Biochemist: The target is a YCII-related domain-containing protein from Aspergillaceae.

Target sequence: MAIGTAATHRFLAVIPDKIGVLGKRMEVRGEHKNGVKLLIESGVISLGGPTLVSHPLVGEEPQINGSVLLLNADTQEEILEIVRQDIYTTSGVWDLQNIRILPLGF

Starting minibinder: MITPEEAMEENAEELSKIKSVKILSKRKYNYGNYKGAMYVLKAYDKETGYEYEYQFFKDADDNLIILTFIIDEDGEHYLISFEER

Structural biologist: No binder here has been made or tested; structures and binding effects alike are computed predictions.

Biochemist: The first variant is Tyr50Glu+Leu79Val, both in binder strands. Tyr50 rests against target His55, while Leu79 forms backbone hydrogen bonds with target Pro50 and Leu52 and touches Thr51 and Val68. Would this disrupt binding?

Structural biologist: Yes, severely, by prediction. No reliable bound arrangement emerges. Losing an aromatic ring or shortening a hydrophobic side chain could each be responsible. The starting design remains our reference, the best so far, on which each variant is built.

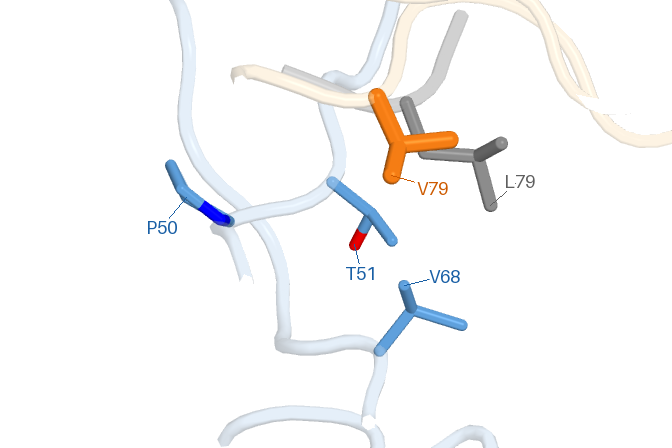
Leu79Val near target Pro50, Thr51 and Val68, with the old side chain gray, the new one orange and target residues blue. Only one of the repeated predictions is pictured each time, with dashes for its possible hydrogen bonds; the description keeps to bonds found in a majority of the models.

Biochemist: Leu67 and Ile70 share a strand and touch target Leu12 and Pro56, respectively. Suppose I say Leu67Asp+Ile70Leu would impair recognition. True?

Structural biologist: True, predicted recognition is badly impaired. The binder's placement becomes uncertain. A charged aspartate is probably a poor neighbor for leucine, although the altered branching at binder position 70 may also matter.

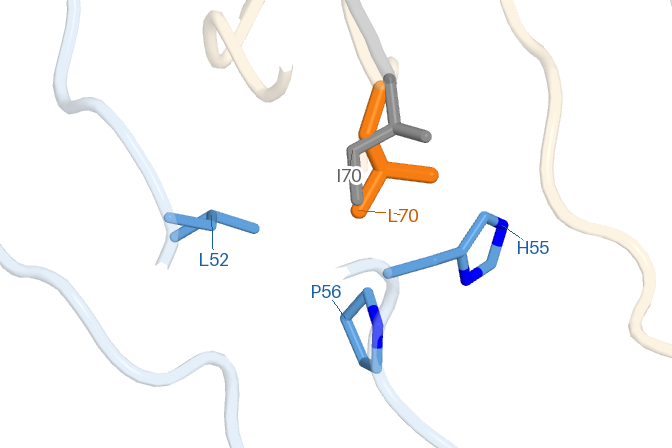
Ile70Leu near target Leu52, His55 and Pro56, with the variant laid onto the earlier design's pose.

Biochemist: Gly36, in a binder loop, only grazes target Gly105 and Phe106. Is binding enhanced by Gly36Phe?

Structural biologist: No, it is predicted to be greatly diminished. The ring adds no substantial contact, and binder Tyr50 and Tyr52 both lose target His55. Perhaps the loop needs glycine's small size or flexibility, and replacing it shifts the binder.

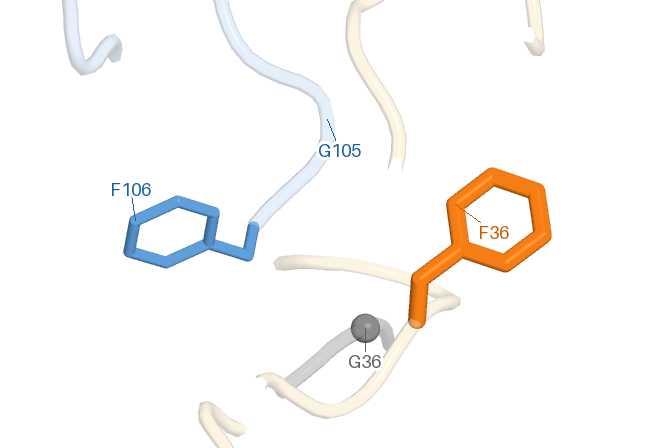
Gly36Phe beside target Gly105 and Phe106.

Biochemist: Tyr31, in a loop, lies against target Arg10 and Phe106. Glu76, in a strand, touches target Pro50 and forms salt bridges with Arg29 and Lys33 on a target helix. Is Tyr31Phe+Glu76Gln tolerated without loss of affinity?

Structural biologist: No, predicted affinity drops. Phe31 keeps both contacts and Gln76 still touches target Pro50, but the salt bridges disappear. The missing negative charge is the likelier cause, though the tyrosine hydroxyl goes at the same time.

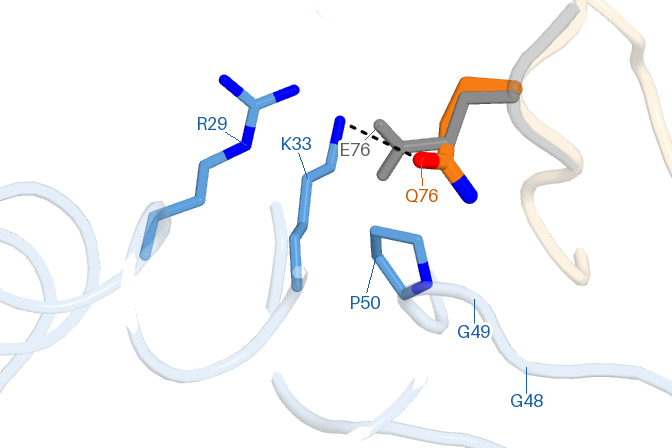
Glu76Gln with target Arg29, Lys33 and Pro50.

Biochemist: Loop residue Tyr34 hydrogen-bonds to target His9 and the Thr8 backbone, and leans on His9 and Phe106. Does Tyr34Lys strengthen the binder's hold?

Structural biologist: Yes, modelled binding strengthens. Lys34 gives up target Thr8 and His9, stays against Phe106 and hydrogen-bonds to the Gly105 backbone. A flexible chain with a terminal amine may fit this end of the target better. Tyr34Lys joins the reference.

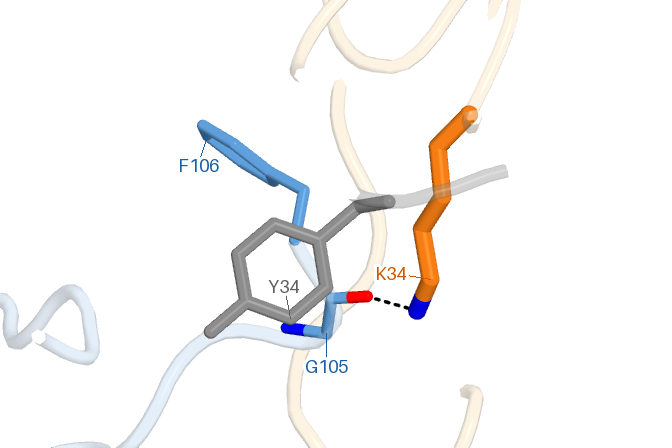
Tyr34Lys near target Gly105 and Phe106, with the old binder laid onto the new pose.

Biochemist: On one binder strand, His77 touches target Leu47, and Phe82 touches target Leu12 and Val14. Is His77Phe+Phe82Ile a stronger binder than the reference, or a weaker one?

Structural biologist: A much weaker one, in the prediction. There is no dependable complex to inspect, so neither edit can be singled out. Both new residues are hydrophobic, which suggests that hydrophobicity alone is insufficient here.

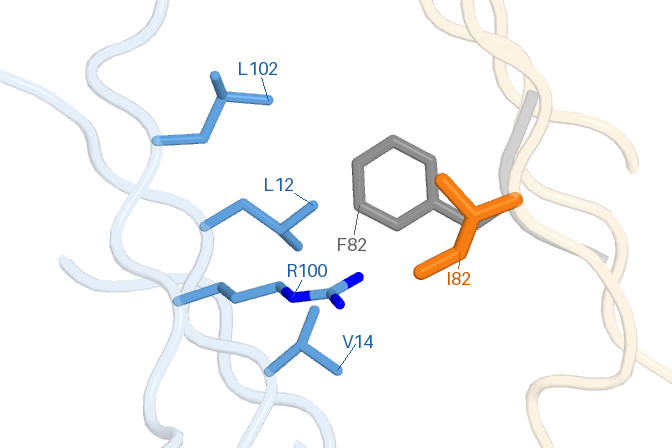
Phe82Ile among target Leu12, Val14, Arg100 and Leu102.

Biochemist: Take the same two residues, with the same contacts. Would His77Arg+Phe82Met disrupt binding?

Structural biologist: No, it is predicted to enhance binding. Arg77 only skims target Gly49 and Pro50, and Met82 keeps Leu12 but not Val14. Binder Phe69 moves from target Leu47 to Val68, and binder Thr48 loses target His55. These contacts don't explain the gain, though flexible methionine may settle more easily than isoleucine. Both edits are carried forward.

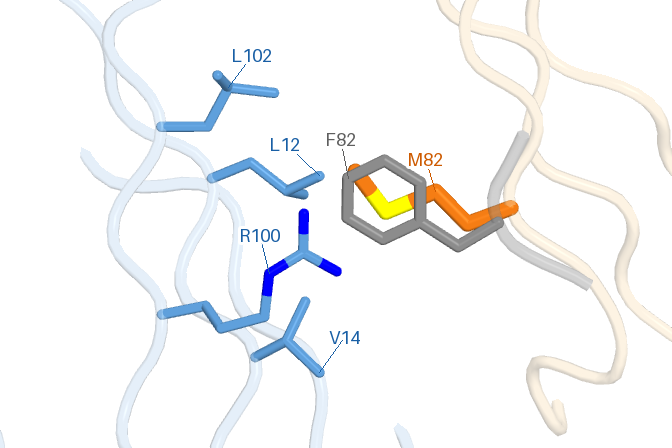
Phe82Met among target Leu12, Val14, Arg100 and Leu102.

Biochemist: Leu67 sits against target Leu12, and Arg77 just brushes target Gly49 and Pro50. My claim is that Leu67His+Arg77Lys would impair recognition. True?

Structural biologist: True, the expected impairment is large. The binder again lacks a well-defined position. Lysine preserves the charge, so I suspect the polar histidine facing target Leu12, as with aspartate earlier, but neither appears alone.

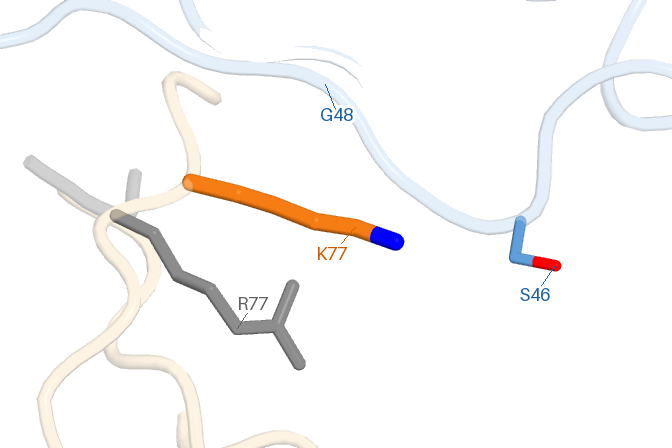
Arg77Lys near target Ser46 and Gly48.

Biochemist: Strand residue Tyr78 covers target Pro50, Leu52 and Ile64. Does Tyr78Trp enhance binding?

Structural biologist: No, predicted binding is essentially unaltered. Trp78 keeps those partners and also reaches target Pro62. Binder Lys34 gains contacts with the target's Thr8 backbone and Phe106, but approaches the like-charged Arg10. There seems to be room for a larger ring without any net benefit, and the reference keeps tyrosine.

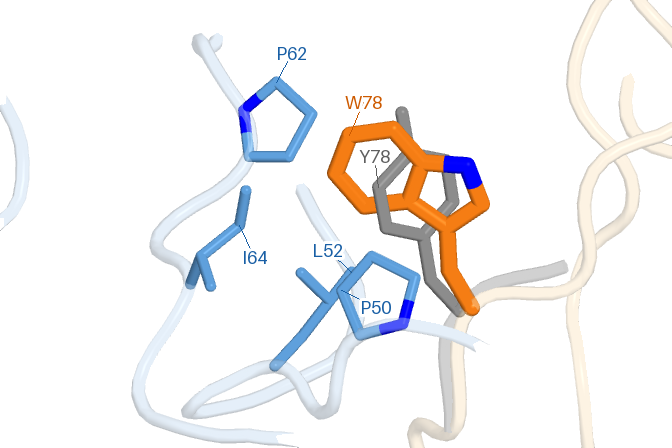
Tyr78Trp with target Pro50, Leu52, Pro62 and Ile64.

Biochemist: Asp59, in a strand, rests on target Leu102. Is Asp59Asn tolerated with affinity intact?

Structural biologist: No, some computed affinity is lost. Asn59 leaves target Leu102 and only grazes Pro103, Leu104 and Gly105, while binder Met82 loses target Leu12. Since the two side chains are similar in size, the carboxylate may help position this region.

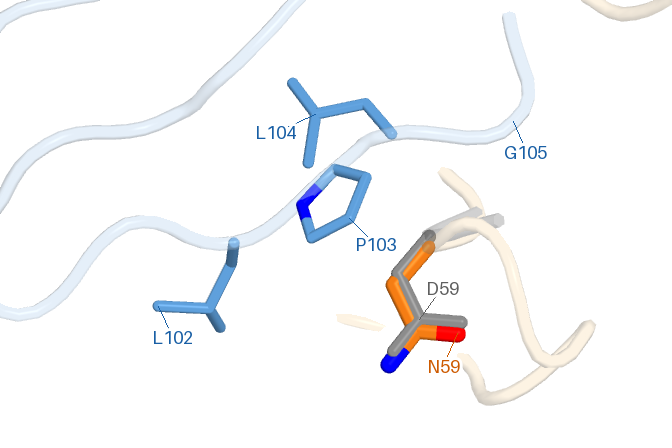
Asp59Asn beside target Leu102, Pro103, Leu104 and Gly105.

Biochemist: Leu67 meets target Leu12, and Glu76 pairs with target Arg29 and Lys33. Does Leu67Met+Glu76Arg tighten binding?

Structural biologist: No, modelled binding gets far weaker. Met67 retains target Leu12, but Arg76 loses both salt bridges and puts a positive charge near Arg29. Binder Phe69 also loses target Val68. Repulsion is the likely culprit, consistent with the smaller loss in the Glu76Gln variant, although both include a second edit.

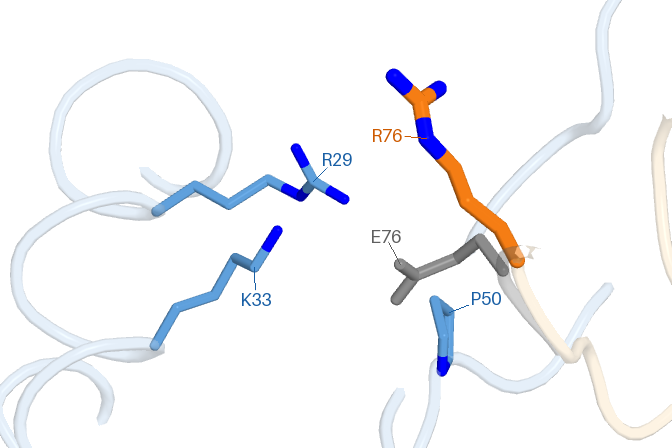
Glu76Arg with target Arg29, Lys33 and Pro50.

Biochemist: Asp59 touches target Leu102, and Ile70 touches target Pro56. Which describes Asp59Ser+Ile70Val, stronger than the reference or weaker?

Structural biologist: Weaker, as predicted. Both contacts survive, so they don't account for the decline. Removing the carboxylate again, or trimming isoleucine by one carbon, could each contribute.

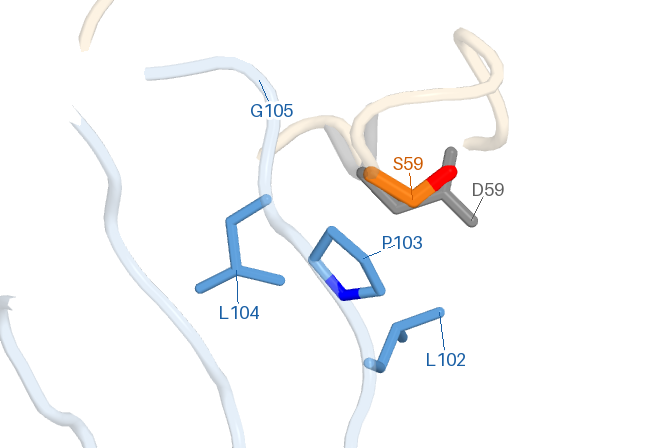
Asp59Ser beside target Leu102, Pro103, Leu104 and Gly105.

Biochemist: Strand residue Tyr52 both lies against target His55 and hydrogen-bonds to it. Would Tyr52Lys disrupt binding?

Structural biologist: Yes, predicted binding suffers. Lys52 hardly reaches target His55. Binder Lys34 picks up the target's Thr8 backbone and Phe106, while nearing positive Arg10. Tyrosine probably suits the histidine because it offers a flat ring and a hydroxyl together.

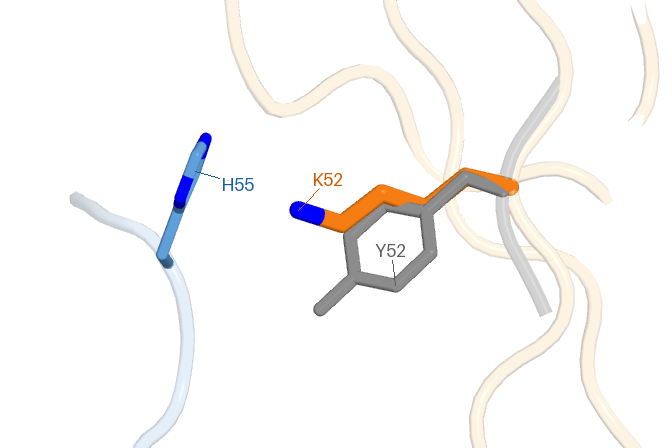
Tyr52Lys beside target His55.

Biochemist: Now Ile70Ala alone, at the residue touching target Pro56. It would impair recognition: true or false?

Structural biologist: True, and the computed loss is large. Ala70 has no lasting contact with the target. Binder Phe69 gains target Leu47 and binder Tyr78 gains target Pro62, without compensating. A methyl group appears too short to reach the proline, which valine still manages.

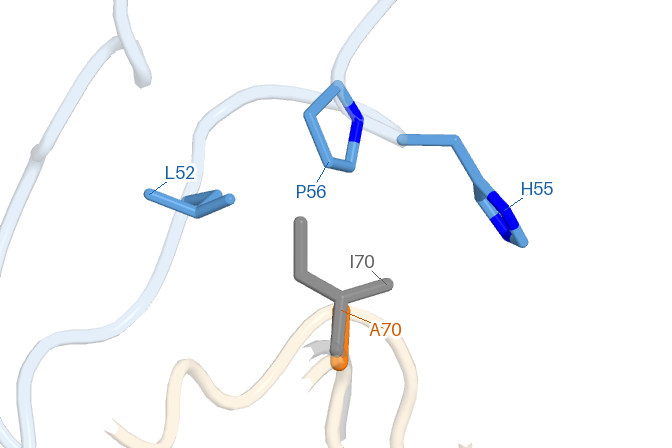
Ile70Ala near target Leu52, His55 and Pro56.

Biochemist: Lys35 in a loop and Met38 in a strand both touch target Phe106. Is binding enhanced by Lys35Tyr+Met38Val?

Structural biologist: No, the prediction is diminished binding. Val38 keeps target Phe106, but Tyr35 finds no stable partner. Binder Met82 loses target Leu12, and binder Phe69 trades target Val68 for Leu47. Long, flexible chains may surround Phe106 better, though the two edits can't be separated.

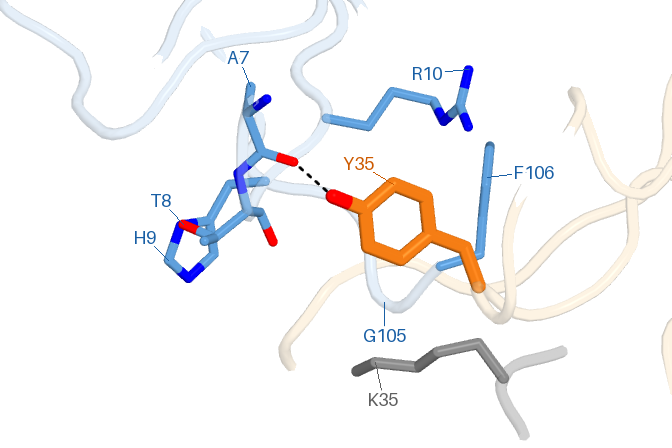
Lys35Tyr near target Thr8, His9, Arg10, Gly105 and Phe106.

Biochemist: Leu79 pairs its backbone with target Pro50 and Leu52 and touches Thr51 and Val68. Glu84, on the same strand, has no persistent target contact. Is Leu79Phe+Glu84Lys tolerated without losing affinity?

Structural biologist: No, expected affinity falls sharply. Phe79 preserves the local contacts and Lys84 stays unengaged. Binder Tyr78 gains target Pro62, but binder Tyr50 and Tyr52 both lose target His55. The bulkier ring may shift the binder, although the charge reversal could matter too.

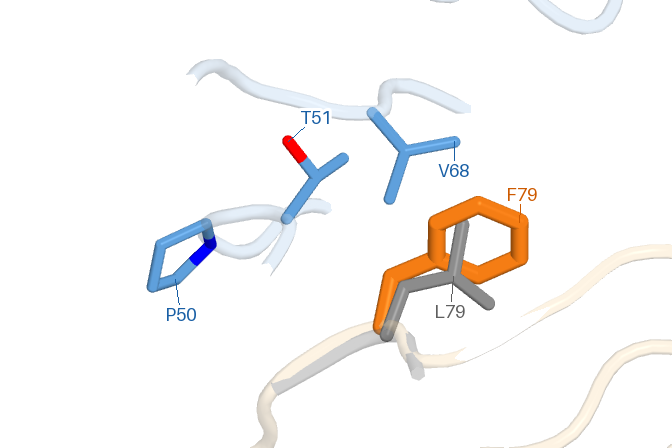
Leu79Phe with target Pro50, Thr51 and Val68.

Biochemist: Loop residue Ala60 touches target Pro103 and shares a backbone hydrogen bond with it. Tyr78 covers target Pro50, Leu52 and Ile64. Does Ala60Asn+Tyr78Arg strengthen the hold?

Structural biologist: No, it weakens in the model. Asn60 keeps its interactions, whereas Arg78 retains target Pro50 and Leu52 but loses Ile64. Binder Phe69 loses target Val68, and binder Lys34 gains target Phe106. Given that tryptophan is tolerated, this nonpolar patch probably prefers a ring, though Asn60 may share the blame.

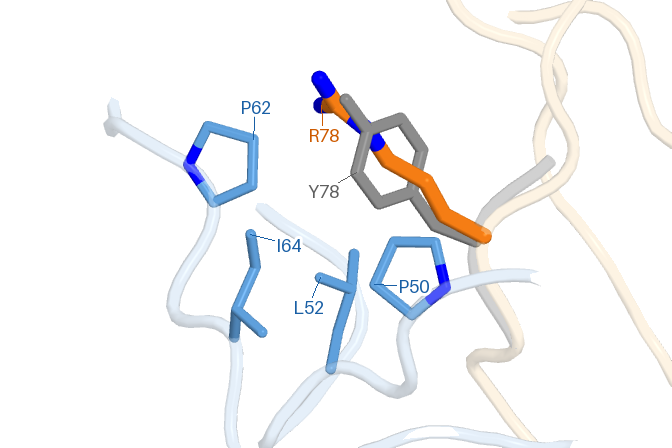
Tyr78Arg with target Pro50, Leu52, Pro62 and Ile64.

Biochemist: On one strand, Gln55 only brushes target Leu47, and Lys58 forms a backbone hydrogen bond with target Gly105. Is Gln55Leu+Lys58Thr a stronger binder than the reference, or a weaker one?

Structural biologist: A stronger one, by prediction. Leu55 now nestles against target Leu47, and Thr58 keeps the backbone bond. The hydrophobic match plausibly helps, as may threonine's preference for strands, so neither gets sole credit. Both are carried forward.

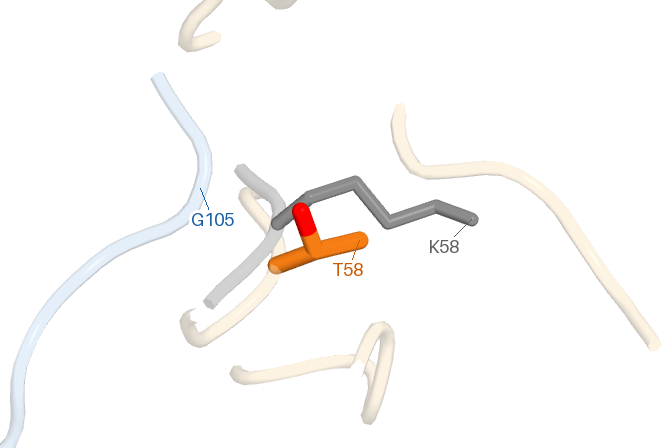
Lys58Thr beside target Gly105.

Biochemist: Which design is best overall?

Structural biologist: That one, carrying Tyr34Lys+Gln55Leu+Lys58Thr+His77Arg+Phe82Met. It is predicted to bind far better than the start, with a confidently modelled interface.

Final minibinder: MITPEEAMEENAEELSKIKSVKILSKRKYNYGNKKGAMYVLKAYDKETGYEYEYLFFTDADDNLIILTFIIDEDGERYLISMEER

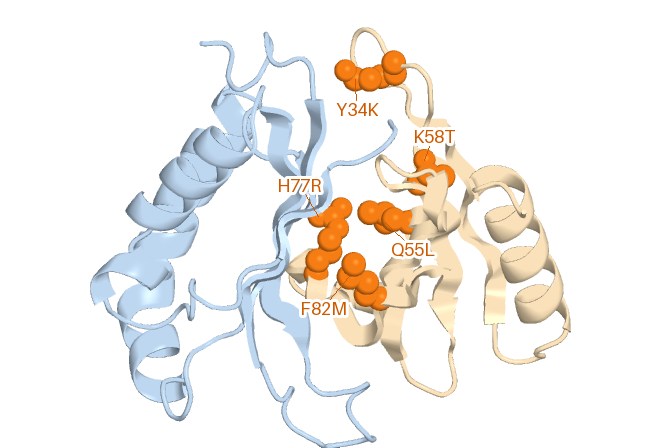
The whole final complex, with the target pale blue, the binder pale orange and side chains that differ from the start as orange spheres.

Biochemist: So what does this target want from a binder?

Structural biologist: The predictions favor backbone pairing at two sites: binder Leu79 with target Pro50 and Leu52, and binder Thr58 and Ala60 with target Gly105 and Pro103. Around these, they favor well-fitted hydrophobic side chains: binder Leu55 on target Leu47, Leu67 and Met82 on target Leu12, Phe69 and Leu79 on target Val68, and Ile70 on target Pro56. Binder Phe57 and Ile65 cover target Leu104 and Leu102, though neither is varied.

Aromatic rings are favored at binder Tyr50 and Tyr52, facing target His55, and at binder position 78, over target Pro50, Leu52 and Ile64. Target Phe106 is surrounded by binder Tyr31, Lys34, Met38 and Phe57, with lysine preferred to tyrosine at position 34. Negative charge is favored at binder Asp59 and at Glu76, opposite target Arg29 and Lys33. In the final model, binder Glu84 also forms a salt bridge with target Arg100.

The predictions argue against a bulky replacement for binder Gly36, cutting back Ile70, or losing the contacts with target His55. Less certainly, because those edits come in pairs, they disfavor polar residues at binder position 67, resizing Leu79, and a neutral or positive residue at position 76.